The target, NADPH-dependent 7-cyano-7-deazaguanine reductase from Campylobacter jejuni: MRYGEKEIKEFDVENMEIWPNDAKNDYIIKITLPEFMCCCPRSGYPDFATIYLEYMPDKFVVELKAIKLYINTFMYRNVSHEASINEIYNTLKDKLKPKWIKVVGDFNPRGNVHTVIECRSDMVVPK

The starting design, a 92-residue minibinder: SEELTAEELEEALQKLLRAMRRIFRRLERVMAGDEDGEPTEEGYQRAIKLFERPQAQQAHMDFIDRIRQRGFQATEEDSDEYIREMRRIANQ

Structure prediction before any mutation:
């Protein structure tokens, strides 16, 4: 039996702890998660990044330990840079239902490339 | 028991993530031929090439399984053993 593995594999986003937002004013929450890891889909080699989450809460704010646990579930995931950040964005958008949300994955430079993936709920596709 | 509180699990995973970052930076230095130097693009390219080999993938999975069984804790000795095994595979 693997120690702690059950909690990671059984982490249920539906149960991610959120709290009521009782503030009367609009404001922005900025959270930096500097220890993100996922694995290359081809080789399994780890990719390291910093995740920047910013959102204007509507009814809910996320509990900090819950967001950290959620992010940590990616450490065993074979997933591309683009796929991981888009999944995180969609998951948090759906769970928090914020007025506005942005998720940025700033991946460590590798192979003479520095990849930064930005997802925003206010993004307009140029014509 | 095998149960951790959410707080204990979060702390253990954060420590493991920092350790994994250190181990792979070290692997890249070793692959570049200078364990005491800075990570290089050459070291990175050799490390990802190594990871395409089935023996390296298996050694990595065995390491991950051992760390999971110890509650997501990697000691300095675990790191040294990992680097030695990856180096051995690379020289085959």
């Amino acid at each position: 039996m693997r120690y702690g593995e059950k909690e990671i594999k059984e982490f249920d986003v539906e149960n991610m702890e959120i709290w009521p937002n009782d503030a009367k004013n609009d404001y922005i929450i900025k959270i930096t998660l500097p220890e993100f890891m996922c694995c290359c889909p081809r080789s399994g080699y780890p990719d390291f990044a910093t995740i920047y989450l910013e959102y204007m809460p509507d009814k809910f704010v996320v509990e900090l330990k819950a967001i950290k646990l959620y992010i940590n579930t990616f450490m065993y995931r074979n997933v591309s840079h683009e796929a991981s950040i888009n999944e995180i964005y969609n998951t948090l958008k759906d769970k928090l239902k914020p007025k506005w949300i942005k998720v940025v994955g700033d991946f460590n430079p590798r192979g003479n490339v520095h990849t930064v993936i930005e997802c925003r709920s206010d993004m307009v596709v140029p014509k | 028991s095998e149960e951790l509180t959410a707080e204990e699990l979060e702390e253990a995973l954060q420590k493991l993530l920092r350790a994994m970052r250190r181990i792979f930076r070290r692997l890249e230095r070793v692959m570049a031929g200078d364990e005491d130097g800075e990570p290089t693009e050459e070291g990175y390219q050799r490390a990802i090439k190594l990871f395409e080999r089935p023996q390296a993938q298996q050694a990595h999975m065995d390491f991950i399984d051992r760390i999971r069984q110890r509650g997501f804790q990697a000691t300095e000795e675990d790191s040294d053993e990992y680097i030695r095994e990856m180096r051995r595979i690379a020289n085959q």

The binder's first helix lies across target residues Lys68, Asn72, Met75, Glu35, Met37 and Phe48. Its second helix meets target Tyr45, and its third reaches target Tyr76 and Arg2. All structures and binding effects here, however plausible, are computed rather than measured. Each mutant of the binder is built on, and compared with, the baseline, meaning the best design so far.

What does Arg68Gly, in the third helix, do?

Prediction: Binding is expected to stay about the same. Glycine gives up a salt bridge to target Glu5 and contact with target Tyr76, but also removes a positive charge near target Arg2. The loss and the relief may cancel.

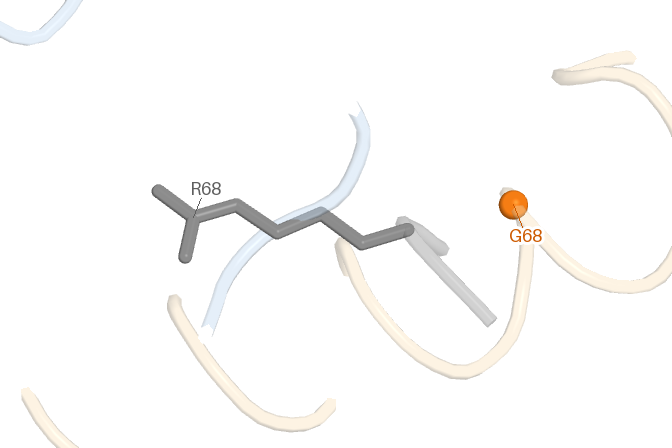
Arg68Gly, with the old binder overlaid on the new pose, the old side chain gray and the new residue orange; target residues, otherwise blue, are too distant to appear. In every panel, a dashed line is a polar contact in that particular model; the description keeps to bonds found in a majority of the models.

How does Asp65Glu, in the same helix, fare?

Prediction: It ties with the baseline in silico. The longer acid loses aspartate's salt bridge to target Arg2, suggesting that this pairing contributes little.

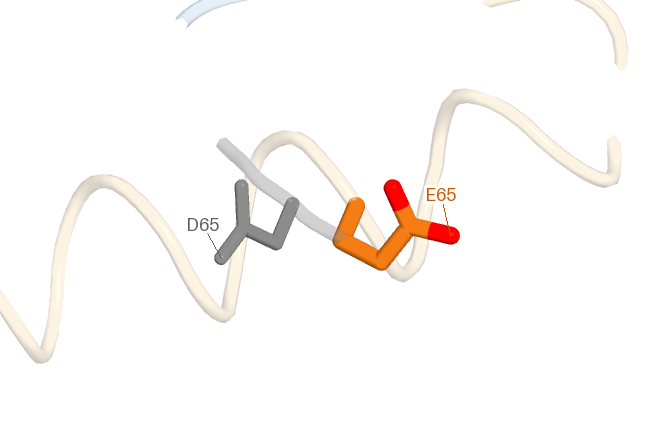
Asp65Glu, with the old binder overlaid on the new pose and no target residue near enough to draw.

What follows from Arg18Asn/Phe24Trp, both in the first helix?

Prediction: The pair is strongly disfavored by the calculation. In the baseline, Arg18 rests against target Glu35, and Phe24 against target Tyr45 and Pro46. The mutant cannot be placed reliably on the target. Tryptophan may be too bulky, or the arginine may be missed, but the two effects cannot be separated.

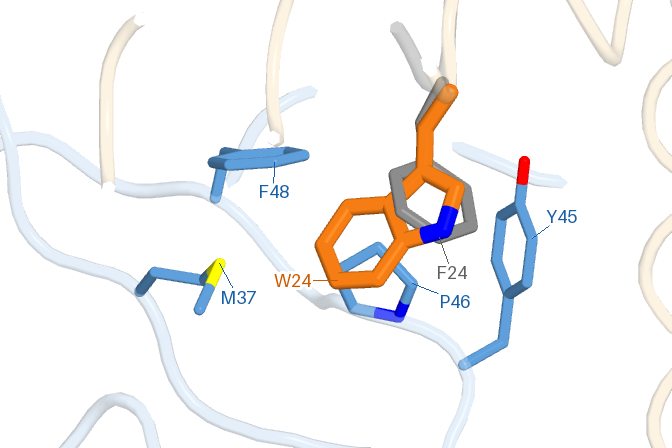
Phe24Trp with target Met37, Tyr45, Pro46 and Phe48.

What is the effect of Glu3His, in the N-terminal loop?

Prediction: Modelled affinity hardly moves. Histidine replaces a like-charge approach to target Glu7 with a hydrogen bond and also touches target Lys6. The chemistry looks more suitable, but may count for little on a loop near the chain's end.

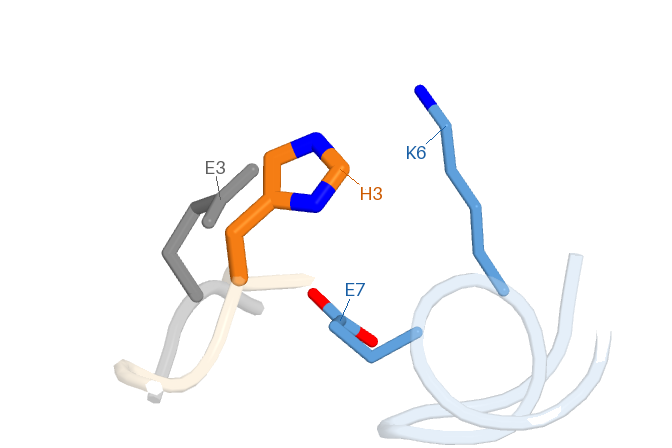
Glu3His with target Lys6 and Glu7.

How does Leu27Asp/Arg70Met, spanning the first and third helices, compare?

Prediction: It is predicted to weaken binding greatly. Leu27 only grazes target Tyr45, as Arg70 does target Tyr3, so their contacts do not explain why the mutant has no dependable bound arrangement. A charge in place of leucine could disturb the binder's own packing, though neither mutation is tested alone.

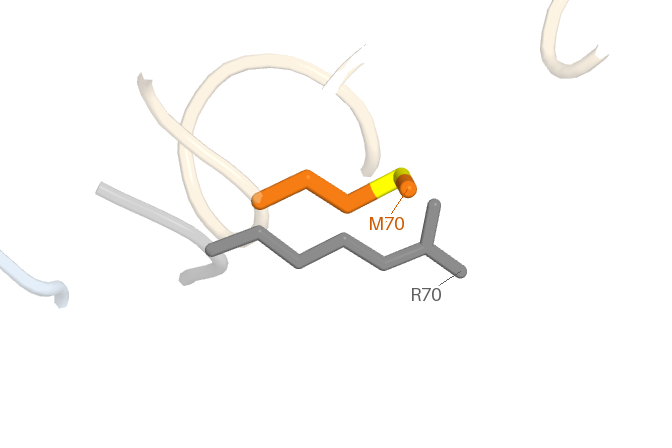
Arg70Met, with the mutant overlaid on the earlier pose and no target residue near enough to draw.

What happens with Glu3Ile, in the N-terminal loop?

Prediction: The calculation shows no real preference. Isoleucine removes the negative charge near target Glu7 and merely brushes target Tyr3. As with histidine, relieving that repulsion seems unimportant.

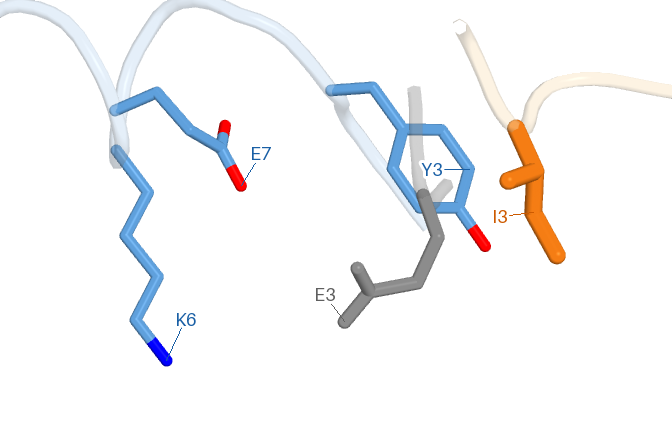
Glu3Ile with target Tyr3, Lys6 and Glu7.

What does Phe24Met, in the first helix, do?

Prediction: It is expected to enhance affinity, and becomes the baseline. Methionine keeps phenylalanine's contacts with target Tyr45 and Pro46. Elsewhere, binder His60 reaches target Pro46 and binder Leu16 meets target Tyr76, although binder Arg21 loses its bonds to target Glu35 and the Pro34 backbone. A slimmer, flexible hydrophobic side chain may let the surrounding helices settle more closely.

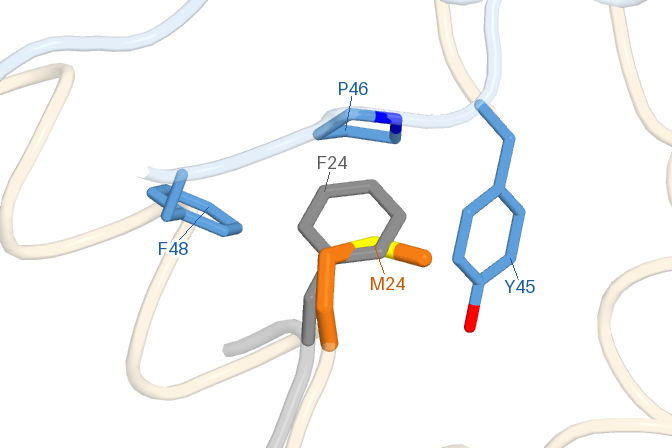
Phe24Met with target Tyr45, Pro46 and Phe48.

How does the loop mutation Glu3Arg fare?

Prediction: It matches the new baseline in silico. Glutamate here makes only glancing contact with target Glu7, whereas arginine forms a salt bridge with target Glu10. Such a pair may gain little at the edge of an interface, where water competes for both charges.

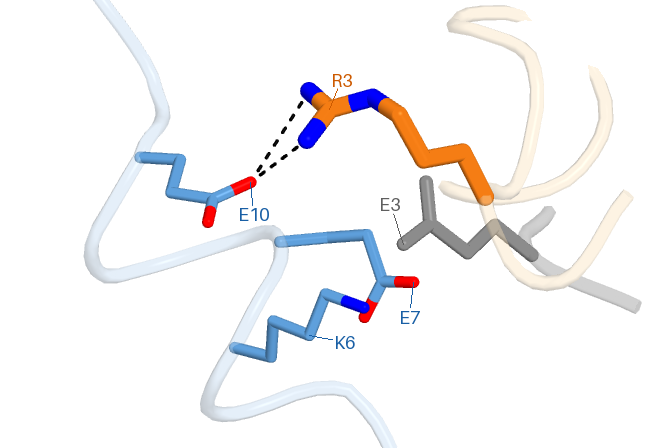
Glu3Arg with target Lys6, Glu7 and Glu10.

What is the effect of Gln57Tyr, in the third helix?

Prediction: This mutant underperforms in silico. Glutamine lies against target Ser43, while tyrosine shifts to target Gly44. Contacts appear elsewhere, including a restored salt bridge from binder Arg21 to target Glu35, so the contacts alone do not explain the decline. The rigid ring may suit this target loop less well than a flexible amide.

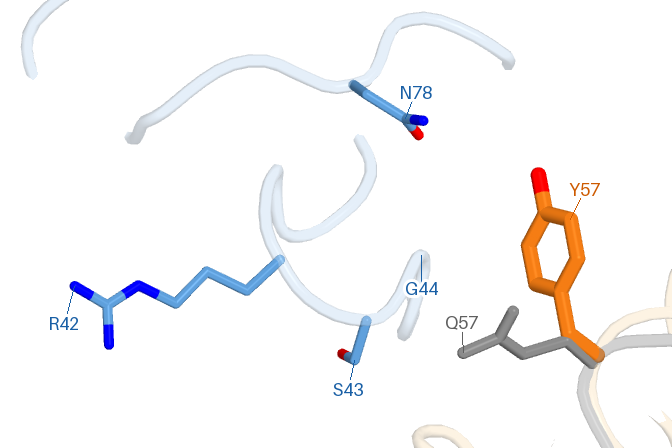
Gln57Tyr with target Arg42, Ser43, Gly44 and Asn78.

What follows from Ala6Tyr, early in the first helix?

Prediction: Computed binding is essentially unchanged. Alanine scarcely reaches target Leu69, whereas tyrosine lies against target Lys65, Ala66 and Leu69 and hydrogen bonds to the Ala66 backbone. Why the added contact brings no benefit is unclear.

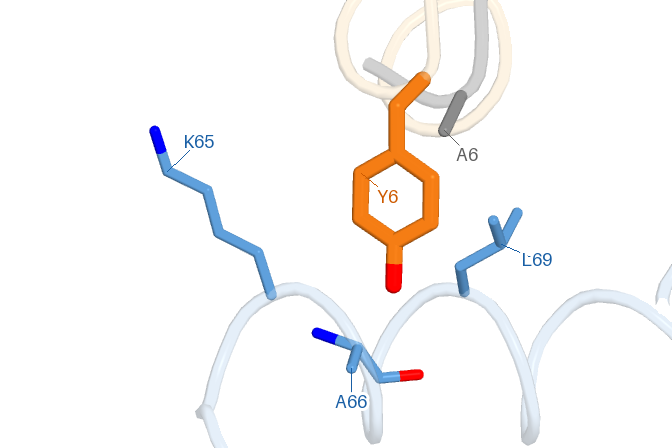
Ala6Tyr with target Lys65, Ala66 and Leu69.

How does Ile48Tyr, in the second helix, compare?

Prediction: The calculation treats the two about equally. Both side chains cover target Tyr45. Tyrosine adds target Cys40, while binder His60 loses target Pro46, perhaps an even trade.

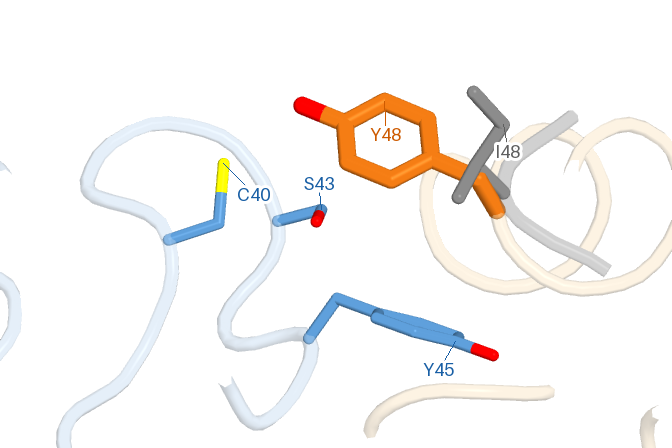
Ile48Tyr with target Cys40, Ser43 and Tyr45.

What happens with Arg21Asp, in the first helix?

Prediction: Little change in affinity is expected. Both residues touch target Phe48. Arginine has no salt bridge to target Glu35 in this baseline, which may be why reversing its charge is tolerated.

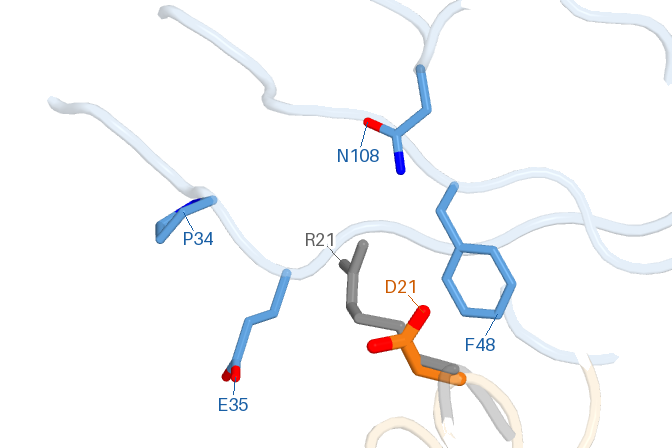
Arg21Asp with target Pro34, Glu35, Phe48 and Asn108.

What does Leu13Val/Arg68Gly, in the first and third helices, do?

Prediction: The pair is favored by the calculation, and both mutations join the baseline. Valine keeps leucine's contacts with target Asn72 and Met75 but lets go of Ile8, and glycine largely gives up arginine's contact with target Tyr3. Binder Arg21 now bonds to target Glu35, Asn108 and the Pro34 backbone, while binder Glu10 loses its salt bridge to target Lys68. Smaller residues may allow the binder to reseat. Arg68Gly alone is neutral on the starting design, but neither mutation is isolated on this baseline, so the credit stays with the pair.

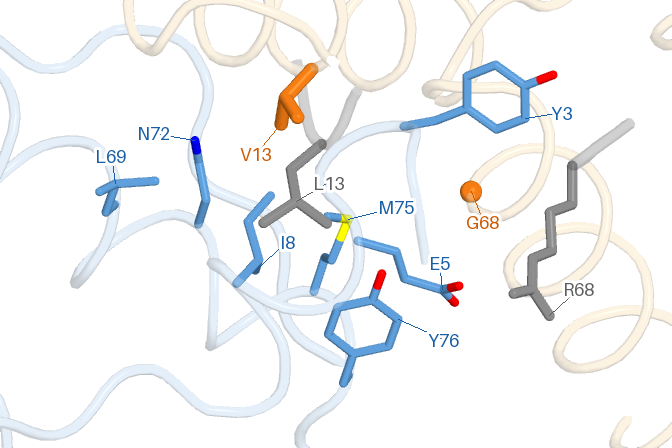
Leu13Val/Arg68Gly with target residues including Tyr3, Glu5, Ile8, Asn72 and Met75.

How does Glu28Tyr, late in the first helix, fare?

Prediction: It is expected to reduce affinity sharply. Tyrosine, like glutamate, hydrogen bonds to target Tyr45, and also presses against it. However, binder Ala47 loses target Tyr45 and binder Phe51 loses target Gly44. The ring may crowd the second helix away from this patch, and the lost negative charge may also matter.

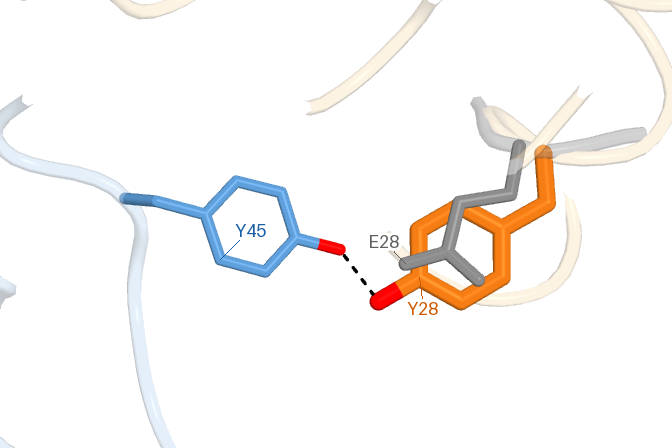
Glu28Tyr with target Tyr45.

What is the effect of Glu10Asp, in the first helix?

Prediction: Aspartate is predicted to strengthen binding and is carried forward. It keeps glutamate's contact with target Lys68 and hydrogen bond to target Asn72, and restores the salt bridge to that lysine. Binder Leu4 also gains a backbone-to-backbone hydrogen bond with target Tyr3. The shorter acid probably positions its charge better and may draw the two N-termini together.

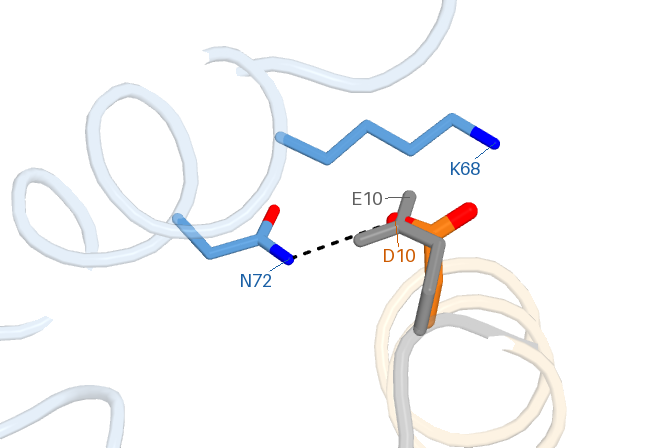
Glu10Asp with target Lys68 and Asn72.

How does Asp65Glu, in the third helix, compare on this baseline?

Prediction: It is again about neutral in silico. Aspartate now pairs with target Lys9 but sits near the like charge of target Glu5. Glutamate only skims both, plausibly shedding attraction and repulsion together. Binder Asp10 also loses its hydrogen bond to target Asn72 without evident cost.

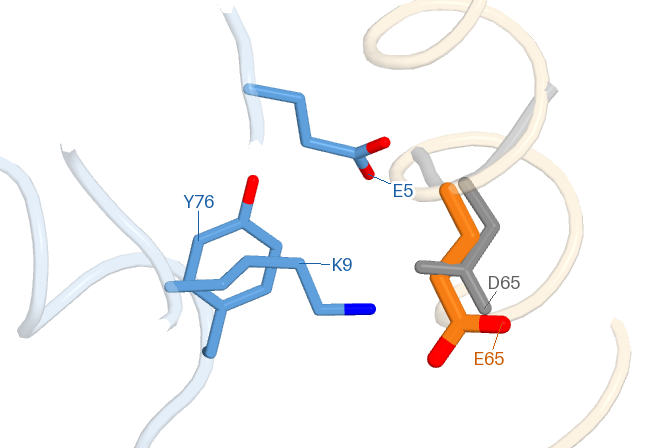
Asp65Glu with target Glu5, Lys9 and Tyr76.

The best design overall, Glu10Asp/Leu13Val/Phe24Met/Arg68Gly, far outperforms the start in silico, and its interface is predicted with confidence.

Its sequence: SEELTAEELDEAVQKLLRAMRRIMRRLERVMAGDEDGEPTEEGYQRAIKLFERPQAQQAHMDFIDRIGQRGFQATEEDSDEYIREMRRIANQ

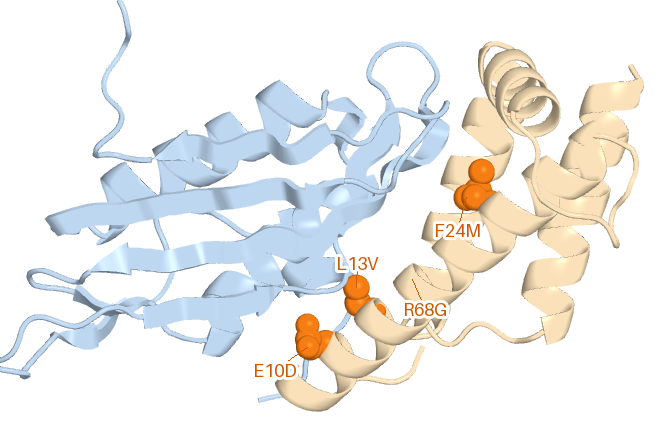
The final complex, with the target pale blue, the binder pale orange and side chains that differ from the start as orange spheres.

The predictions favor a binder whose first helix lays a hydrophobic stripe along the target: Val13 and Leu17 on target Met75, Met20 on target Met37 and Phe48, and a flexible Met24 on target Tyr45, Pro46 and Phe48. Binder Tyr44, Ala47, Ile48 and Phe51 surround target Tyr45 from the second helix. Valine at position 13 is favored together with glycine at 68.

Around that core, the calculation prefers a short acid at binder position 10 for target Lys68, glutamate at 28 for target Tyr45 and Arg110, and glutamine at 57 for target Ser43. Binder positions 3, 6, 21, 48 and 65 tolerate the mutations tried, with no predicted gain from extra contacts. The predictions argue against tyrosine at 28 or 57, and against the pairs Arg18Asn/Phe24Trp and Leu27Asp/Arg70Met.